Engineer: The target is a fungal stress-response A/B barrel domain-containing protein: MAPIERITMFKIPNEADRDRVLEQYKVLAKTATKDGKPYITTMAFGPTIPDPRNKGFNLAVKMTFASLDDMKYYDTECDAHKALKAVVGPVKEDIVSAYFESLV

The starting nanobody, numbered sequentially along its chain, is: QVQLQESGGGLVQAGGSLRLSCAASGYTSRIEIMGWYRQAPGKEREFVAAILRSGLAVYADSVKGRFTISRDNAKNTVYLQMNSLKPEDTAVYYCAAMEDGPDDYLYWGQGTQVTVSS

Predicted structure:
């Protein structure tokens, strides 16, 4: 029952599209539920601060889940996440996503 | 491995209505999200509406209250009822479908023209 950290970054070249995706993340933060209850323990997201090391990735998202099962629910069952995918899918040029157990 | 075919576009007067349809064929068992996007001349393609297999719908702010998306899961078909049409709704409307899975693979239709005259 170790907490799972999840980091996602998107490359969305059109900034108006990126802002629309960020607005959908605000909706997700209010609507993501499992069995009628919030299950994403923490969430942070926003446009990246400009830096050449971003490699053009201009939107970052961090989430914490109480378990791997909750993270996998987010991936495959969560309607709020599927609604986000509908908004971001056509406008993203690239995505990187990783999840892990923190060592600290 | 998924083909999308739109129909129902055309010319309509402002204030009028149109209903778009999009049928998915091929390997459709993994399709979770179906939706509509549009592109006006000289503009970028923009999100209009999408609907999940569960029936949950998401709308762009510019169409809320005027457009209704629905789907028939047995027919793998999505519909867009467009009411109170405005000249700024003029665009090529593209059907899209996304599989449920880690790749988020997105299929596109060929597009159907909607023209709203004043």
């Amino acid at each position: 029952m170790a907490p799972i950290e999840r980091i996602t970054m998107f490359k969305i070249p059109n900034e108006a599209d990126r802002d629309r995706v960020l607005e959908q993340y605000k909706v997700l933060a209010k609507t993501a539920t499992k069995d009628g209850k919030p299950y994403i323990t923490t969430m942070a997201f926003g446009p990246t601060i400009p830096d050449p090391r971003n490699k053009g990735f201009n939107l970052a998202v961090k989430m914490t889940f109480a378990s791997l099962d909750d993270m996998k629910y987010y991936d495959t069952e969560c309607d709020a996440h599927k609604a986000l995918k509908a908004v971001v899918g056509p406008v993203k040029e690239d995505i990187v996503s990783a999840y892990f157990e923190s060592l600290v | 491995q998924v083909q999308l075919q739109e129909s129902g576009g055309g010319l309509v007067q402002a204030g009028g209505s149109l209903r778009l349809s999009c049928a998915a064929s091929g390997y459709t068992s993994r399709i979770e999200i179906m939706g509509w996007y549009r592109q006006a001349p000289g503009k970028e393609r923009e999100f209009v509406a999408a609907i999940l297999r569960s029936g949950l719908a998401v709308y762009a702010d510019s169409v809320k209250g005027r457009f209704t998306i629905s789907r028939d899961n047995a027919k793998n078909t999505v519909y867009l009822q467009m009411n109170s049409l405005k000249p700024e709704d003029t665009a090529v409307y593209y059907c899209a479908a996304m599989e449920d899975g880690p790749d988020d693979y997105l299929y596109w239709g060929q597009g159907t023209q909607v023209t709203v005259s004043s």

Where does it sit?

Analyst: On a mostly helical face, where the target's charged Asp79, Lys82 and Lys85 lie beside nonpolar Ala83, Ala86, Val87 and Pro90. All structures and outcomes here are computed, not measured. Each round modifies the template, the best design so far.

Engineer: Does M98V+D104E reduce the binder's hold?

Analyst: Yes, the predicted hold falls sharply. In the binder's CDR3, Met98 rests against target Lys85, while Asp104 only grazes Lys85 and Lys92. Shorter valine may lose that support, but the variant has no reliable pose to inspect.

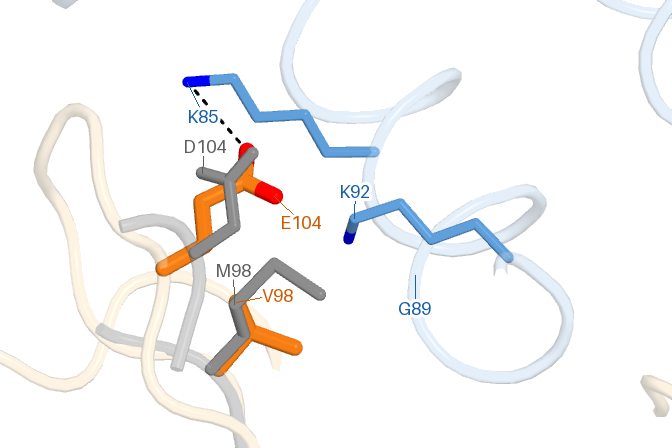
M98V+D104E near target Lys85, Gly89 and Lys92, with old side chains gray, new ones orange and target residues blue. In every panel, a dashed line is a polar contact in that particular model; some don't hold up in repeat predictions, and the text doesn't count them.

Engineer: Could E32N+D104E cost some grip?

Analyst: Yes, the predicted grip loosens. The binder's CDR1 Glu32 forms a salt bridge with target Lys82, which neutral asparagine hardly reaches. New bridges from binder Glu104 to target Lys85 and binder Asp100 to target Lys82 apparently cannot compensate.

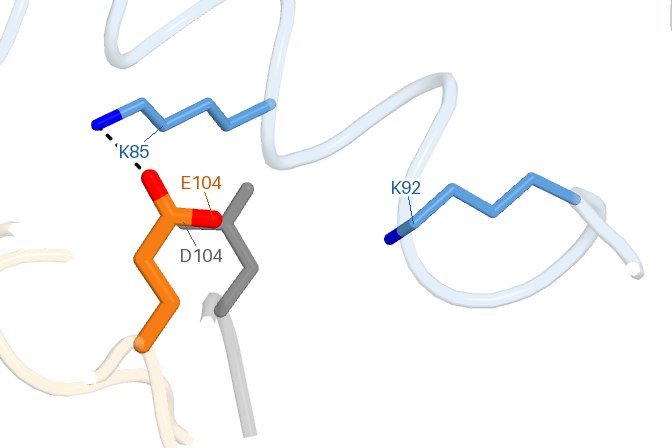
D104E near target Lys85 and Lys92.

Engineer: Does E32P+V58S improve, impair or maintain binding?

Analyst: It likely impairs it greatly, and no dependable pose emerges. Proline removes the charge facing target Lys82 and may distort CDR1, while serine replaces the nonpolar CDR2 valine covering target Ala83.

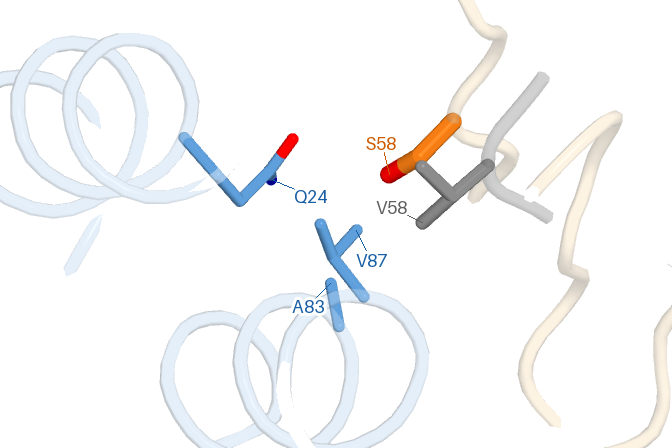
V58S near target Gln24, Ala83 and Val87.

Engineer: Does binding survive L52D+S54Y intact?

Analyst: No, predicted binding weakens badly, leaving the placement uncertain. In the template's CDR2, Leu52 lies against target Asp79 and Lys82, and Ser54 hydrogen-bonds to that aspartate. An added negative charge could repel it, and tyrosine could crowd it.

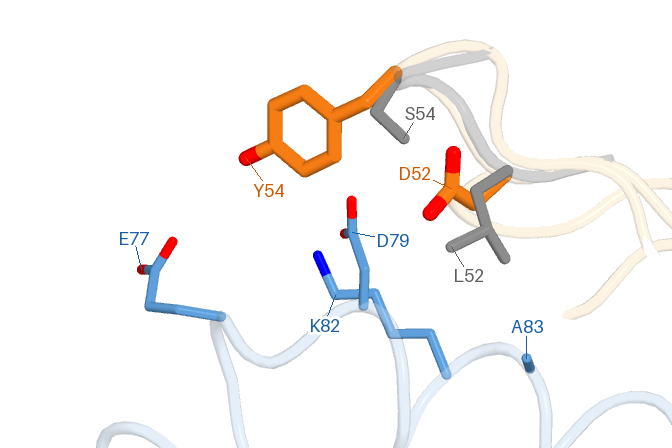
L52D+S54Y overlaid on the template's pose, near target Glu77, Asp79, Lys82 and Ala83.

Engineer: Does S54R+D100V lessen the hold?

Analyst: No, the predicted hold becomes firmer. Binder Arg54 turns the hydrogen bond with target Asp79 into a salt bridge. In CDR3, Asp100 only skims target Thr76 and Lys82, whereas valine settles against Lys85, whose long hydrocarbon stem suits a nonpolar partner. Either could explain the gain, and both enter the template.

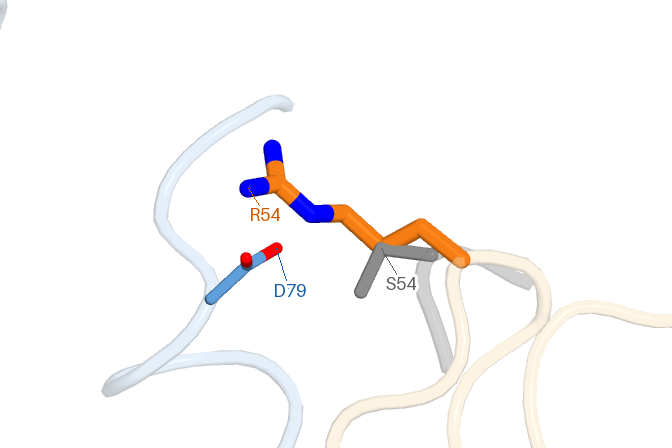
S54R near target Asp79.

Engineer: Could I33T+L52Y loosen the grip?

Analyst: Yes, severely in the prediction, with no trustworthy pose. The binder's CDR1 Ile33 starts out against target Lys82 and Ala86. Threonine offers less nonpolar surface, and tyrosine may be too bulky for leucine's place by target Asp79 and Lys82.

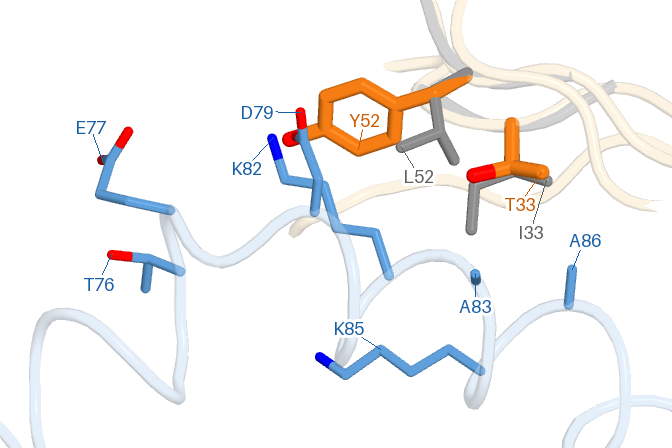
I33T+L52Y overlaid on the template's pose, near target Asp79, Lys82 and Ala86.

Engineer: What is the estimate for D104E+L106I?

Analyst: It likely maintains binding. In this template, Asp104 already forms a salt bridge with target Lys85, and glutamate preserves it. Binder Ile106 keeps leucine's contact with target Pro90 and also touches Gly89. The chemistry is similar, and the template stays.

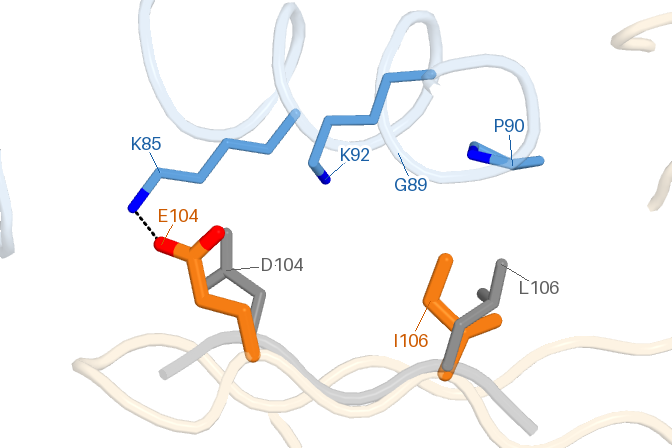
D104E+L106I near target Lys85, Gly89, Pro90 and Lys92.

Engineer: Does binding come through R54F+V58S intact?

Analyst: No, it is predicted to weaken greatly. Binder Phe54 gives up the bridge to target Asp79 and finds no lasting partner. Binder Ser58 scarcely reaches target Ala83, so charge pairing and nonpolar cover go together.

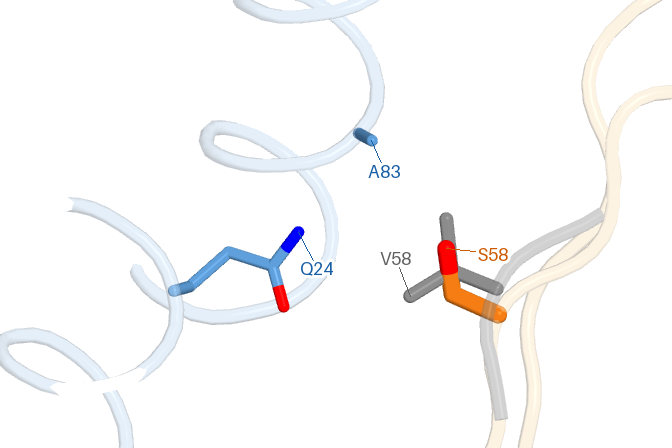
V58S near target Gln24 and Ala83.

Engineer: Is the hold reduced by M98I+Y105K?

Analyst: No, the modelled hold strengthens, and both changes join the template. The contacts don't readily explain it. Binder Ile98 only brushes target Lys85 and Ala86, and neither tyrosine nor lysine at CDR3 position 105 engages the target steadily. The binder's framework Glu44 stops leaning on target Asn14 and leaves the like-charged Asp17, which may ease repulsion.

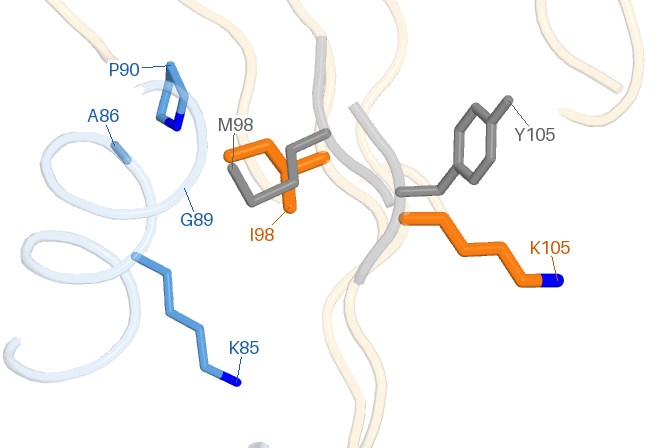
M98I+Y105K near target Lys85, Ala86, Gly89 and Pro90.

Engineer: Could L52G+R54K cost any grip?

Analyst: Yes, a great deal, by prediction. Glycine at binder position 52 abandons target Asp79 and Lys82. The template's Arg54 now only grazes target Asp79, and lysine makes no stable contact, so the lost leucine seems the bigger cost. Binder Glu44 also returns near target Asp17.

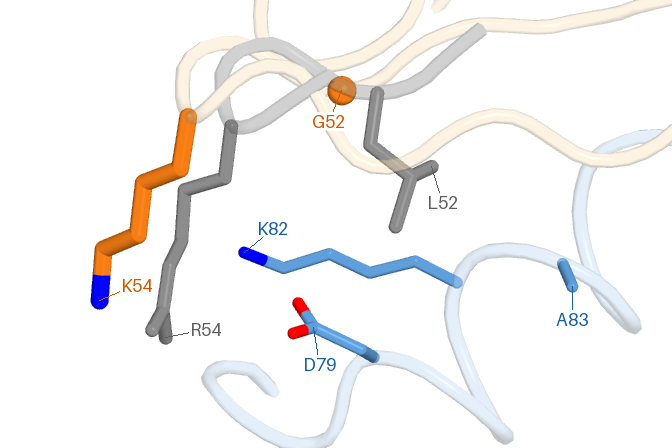
L52G+R54K near target Asp79, Lys82 and Ala83.

Engineer: Does I33V+V100D improve, impair or maintain binding?

Analyst: It likely impairs it. Binder Val33 touches target Ala86 instead of Lys82. Binder Val100 lies against target Thr76 and Lys85, but the restored aspartate just skims Thr76. Both lysines lose nonpolar contact, a plausible cause.

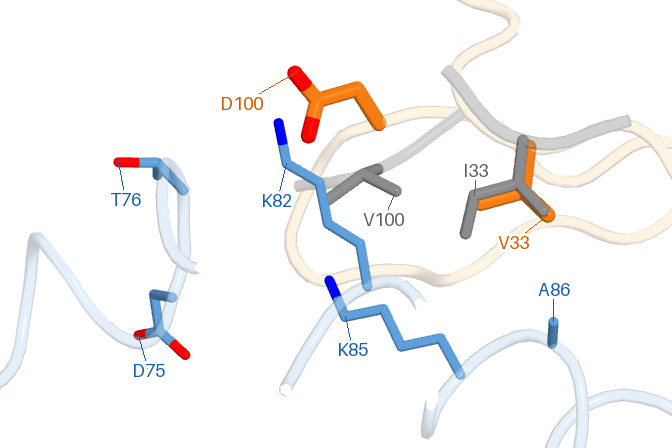
I33V+V100D near target Thr76, Lys82, Lys85 and Ala86.

Engineer: Does binding survive E32S+D104E?

Analyst: It weakens greatly in the prediction. Binder Ser32 cannot form the bridge to target Lys82. Binder Glu104 retains the one to target Lys85, though binder Val100 slips off that lysine. Since glutamate at 104 seemed tolerable earlier, serine is the likelier cause.

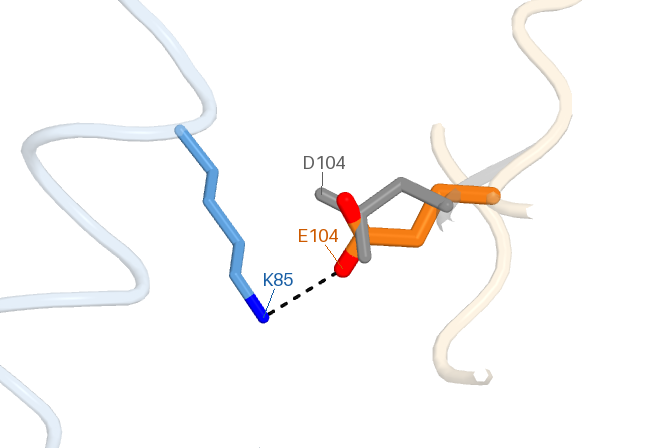
D104E near target Lys85.

Engineer: Does E32S+P102I reduce the hold?

Analyst: Yes, the predicted hold drops. Binder Ser32 again hardly meets target Lys82, while Ile102 in CDR3 loses proline's faint touch on target Thr76. The missing bridge is the common thread, though the contacts don't clearly explain this smaller decline.

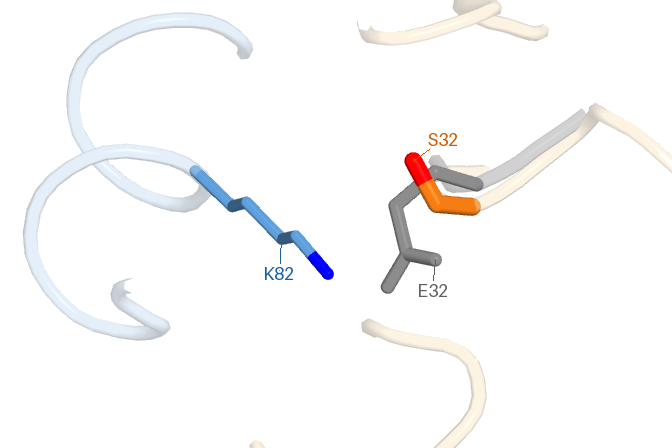
E32S near target Lys82.

Engineer: Could L52N+L56Q weaken the grip?

Analyst: Yes, the computed grip loosens. Binder Asn52 hydrogen-bonds to target Asp79 and still meets Lys82, and Gln56 in CDR2 stays against target Asp79. Burying amides costs them contact with water, which may outweigh the new bond. Binder Glu44 also approaches target Asp17 again.

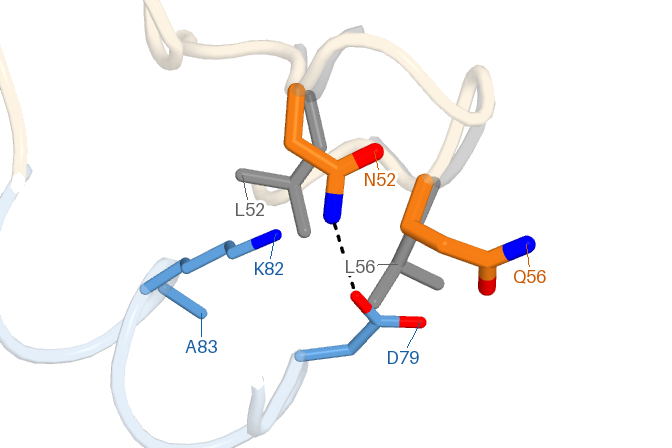
L52N+L56Q near target Asp79, Lys82 and Ala83.

Engineer: How would you estimate E32M+L106E?

Analyst: It likely impairs binding severely, with no credible pose. Methionine has the length to reach target Lys82 but no charge. Glutamate replaces the binder leucine on target Pro90, whose nonpolar ring offers an acid nothing to pair with.

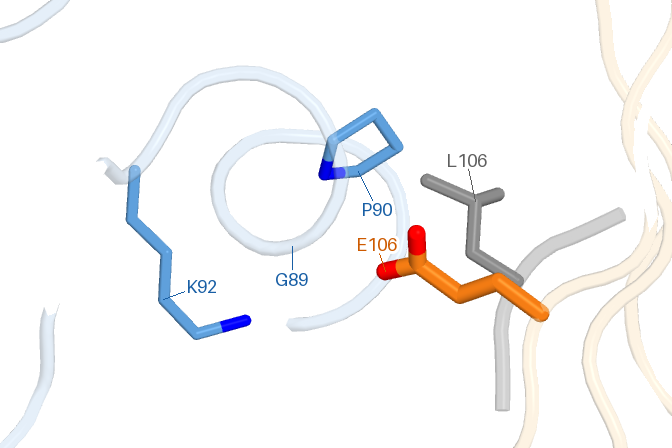
L106E near target Gly89, Pro90 and Lys92.

Engineer: Is binding intact after E32Q+L52G?

Analyst: No, predicted binding falls steeply. Binder Gln32 offers target Lys82 a hydrogen bond in place of the salt bridge, and Gly52 again loses leucine's contacts. Binder Arg54 finds the backbone of target Glu77, but binder Val100 leaves target Lys85.

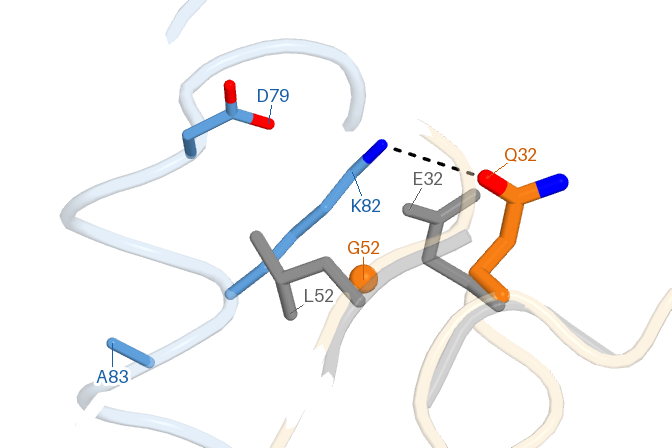
E32Q+L52G near target Asp79, Lys82 and Ala83.

Engineer: Does L56Y+D104W diminish the hold?

Analyst: Yes, the predicted loss is large. Binder Tyr56 remains against target Asp79. Binder Trp104 spreads over target Phe10, Lys85, Val88, Gly89 and Lys92 but forfeits the salt bridge, and binder Val100 loses target Thr76. Broader contact apparently cannot replace matched charge here.

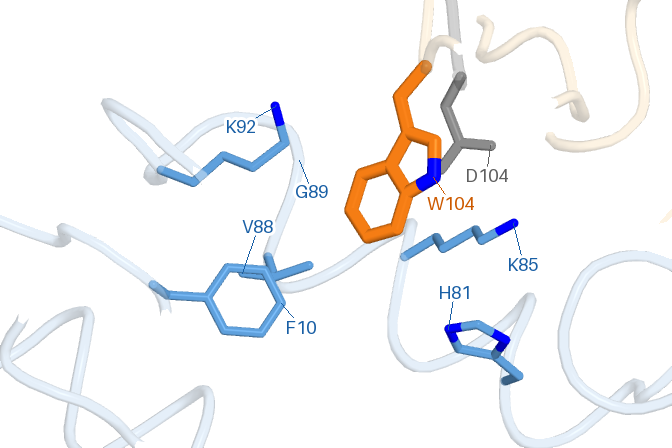
D104W near target Phe10, Lys85, Val88, Gly89 and Lys92.

Engineer: Could L56F+V58G cost some grip?

Analyst: Yes, the modelled grip slackens. Binder Phe56 leaves target Asp79 and only brushes Ala83, while binder Gly58 has no side chain to cover that alanine. CDR2 probably fits less closely.

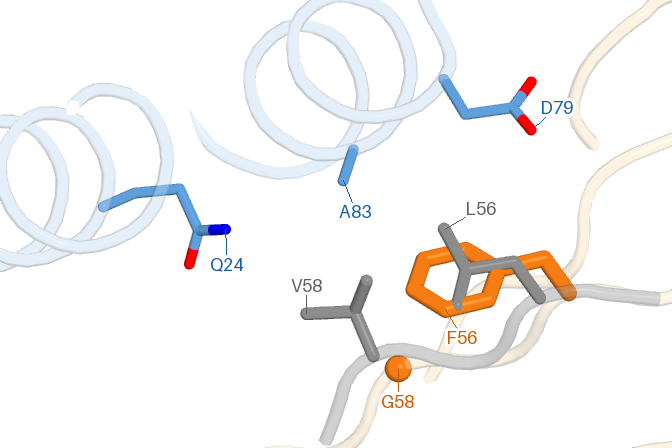
L56F+V58G near target Gln24, Asp79 and Ala83.

Engineer: Which design is best overall?

Analyst: The template carrying S54R+M98I+D100V+Y105K. It is predicted to bind far better than the start, with moderate confidence in its interface: QVQLQESGGGLVQAGGSLRLSCAASGYTSRIEIMGWYRQAPGKEREFVAAILRRGLAVYADSVKGRFTISRDNAKNTVYLQMNSLKPEDTAVYYCAAIEVGPDDKLYWGQGTQVTVSS

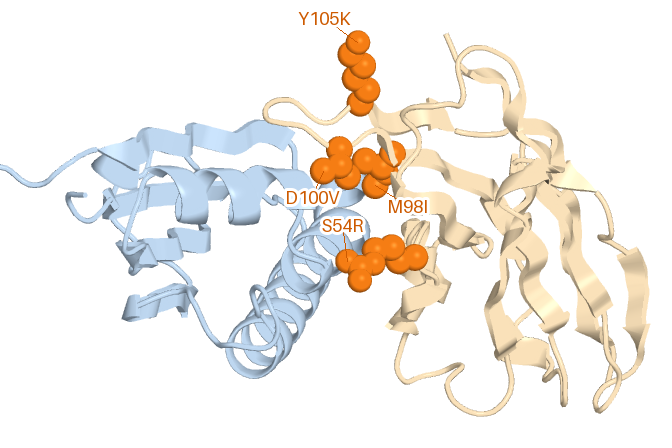
The final complex, with the target pale blue, the binder pale orange and changed side chains as orange spheres.

Engineer: What does this target want from a binder?

Analyst: The predictions favor acids at binder positions 32 and 104, pairing with target Lys82 and Lys85. Aspartate or glutamate seems to serve at 104.

Around those bridges they favor aliphatic side chains: binder Ile33 and Leu52 on target Lys82, Leu52 and Leu56 on target Asp79, Val58 on target Ala83, Val100 on target Thr76 and Lys85, and leucine or isoleucine at 106 on target Pro90. The binder's Gly101 backbone also hydrogen-bonds to target Lys85. Its framework, never varied, adds Phe47 on target Val87, Tyr37 and Trp108 on target Pro90, and a hydrogen bond from Tyr37 to the backbone of target Ala86.

Binder Arg54, Ile98 and Lys105 belong to improving pairs but lack firm final contacts. Because every change comes with a partner, individual roles remain inferences. The predictions argue against neutralizing either acid, shrinking the aliphatic contacts or making them polar, and putting aromatic rings into CDR2.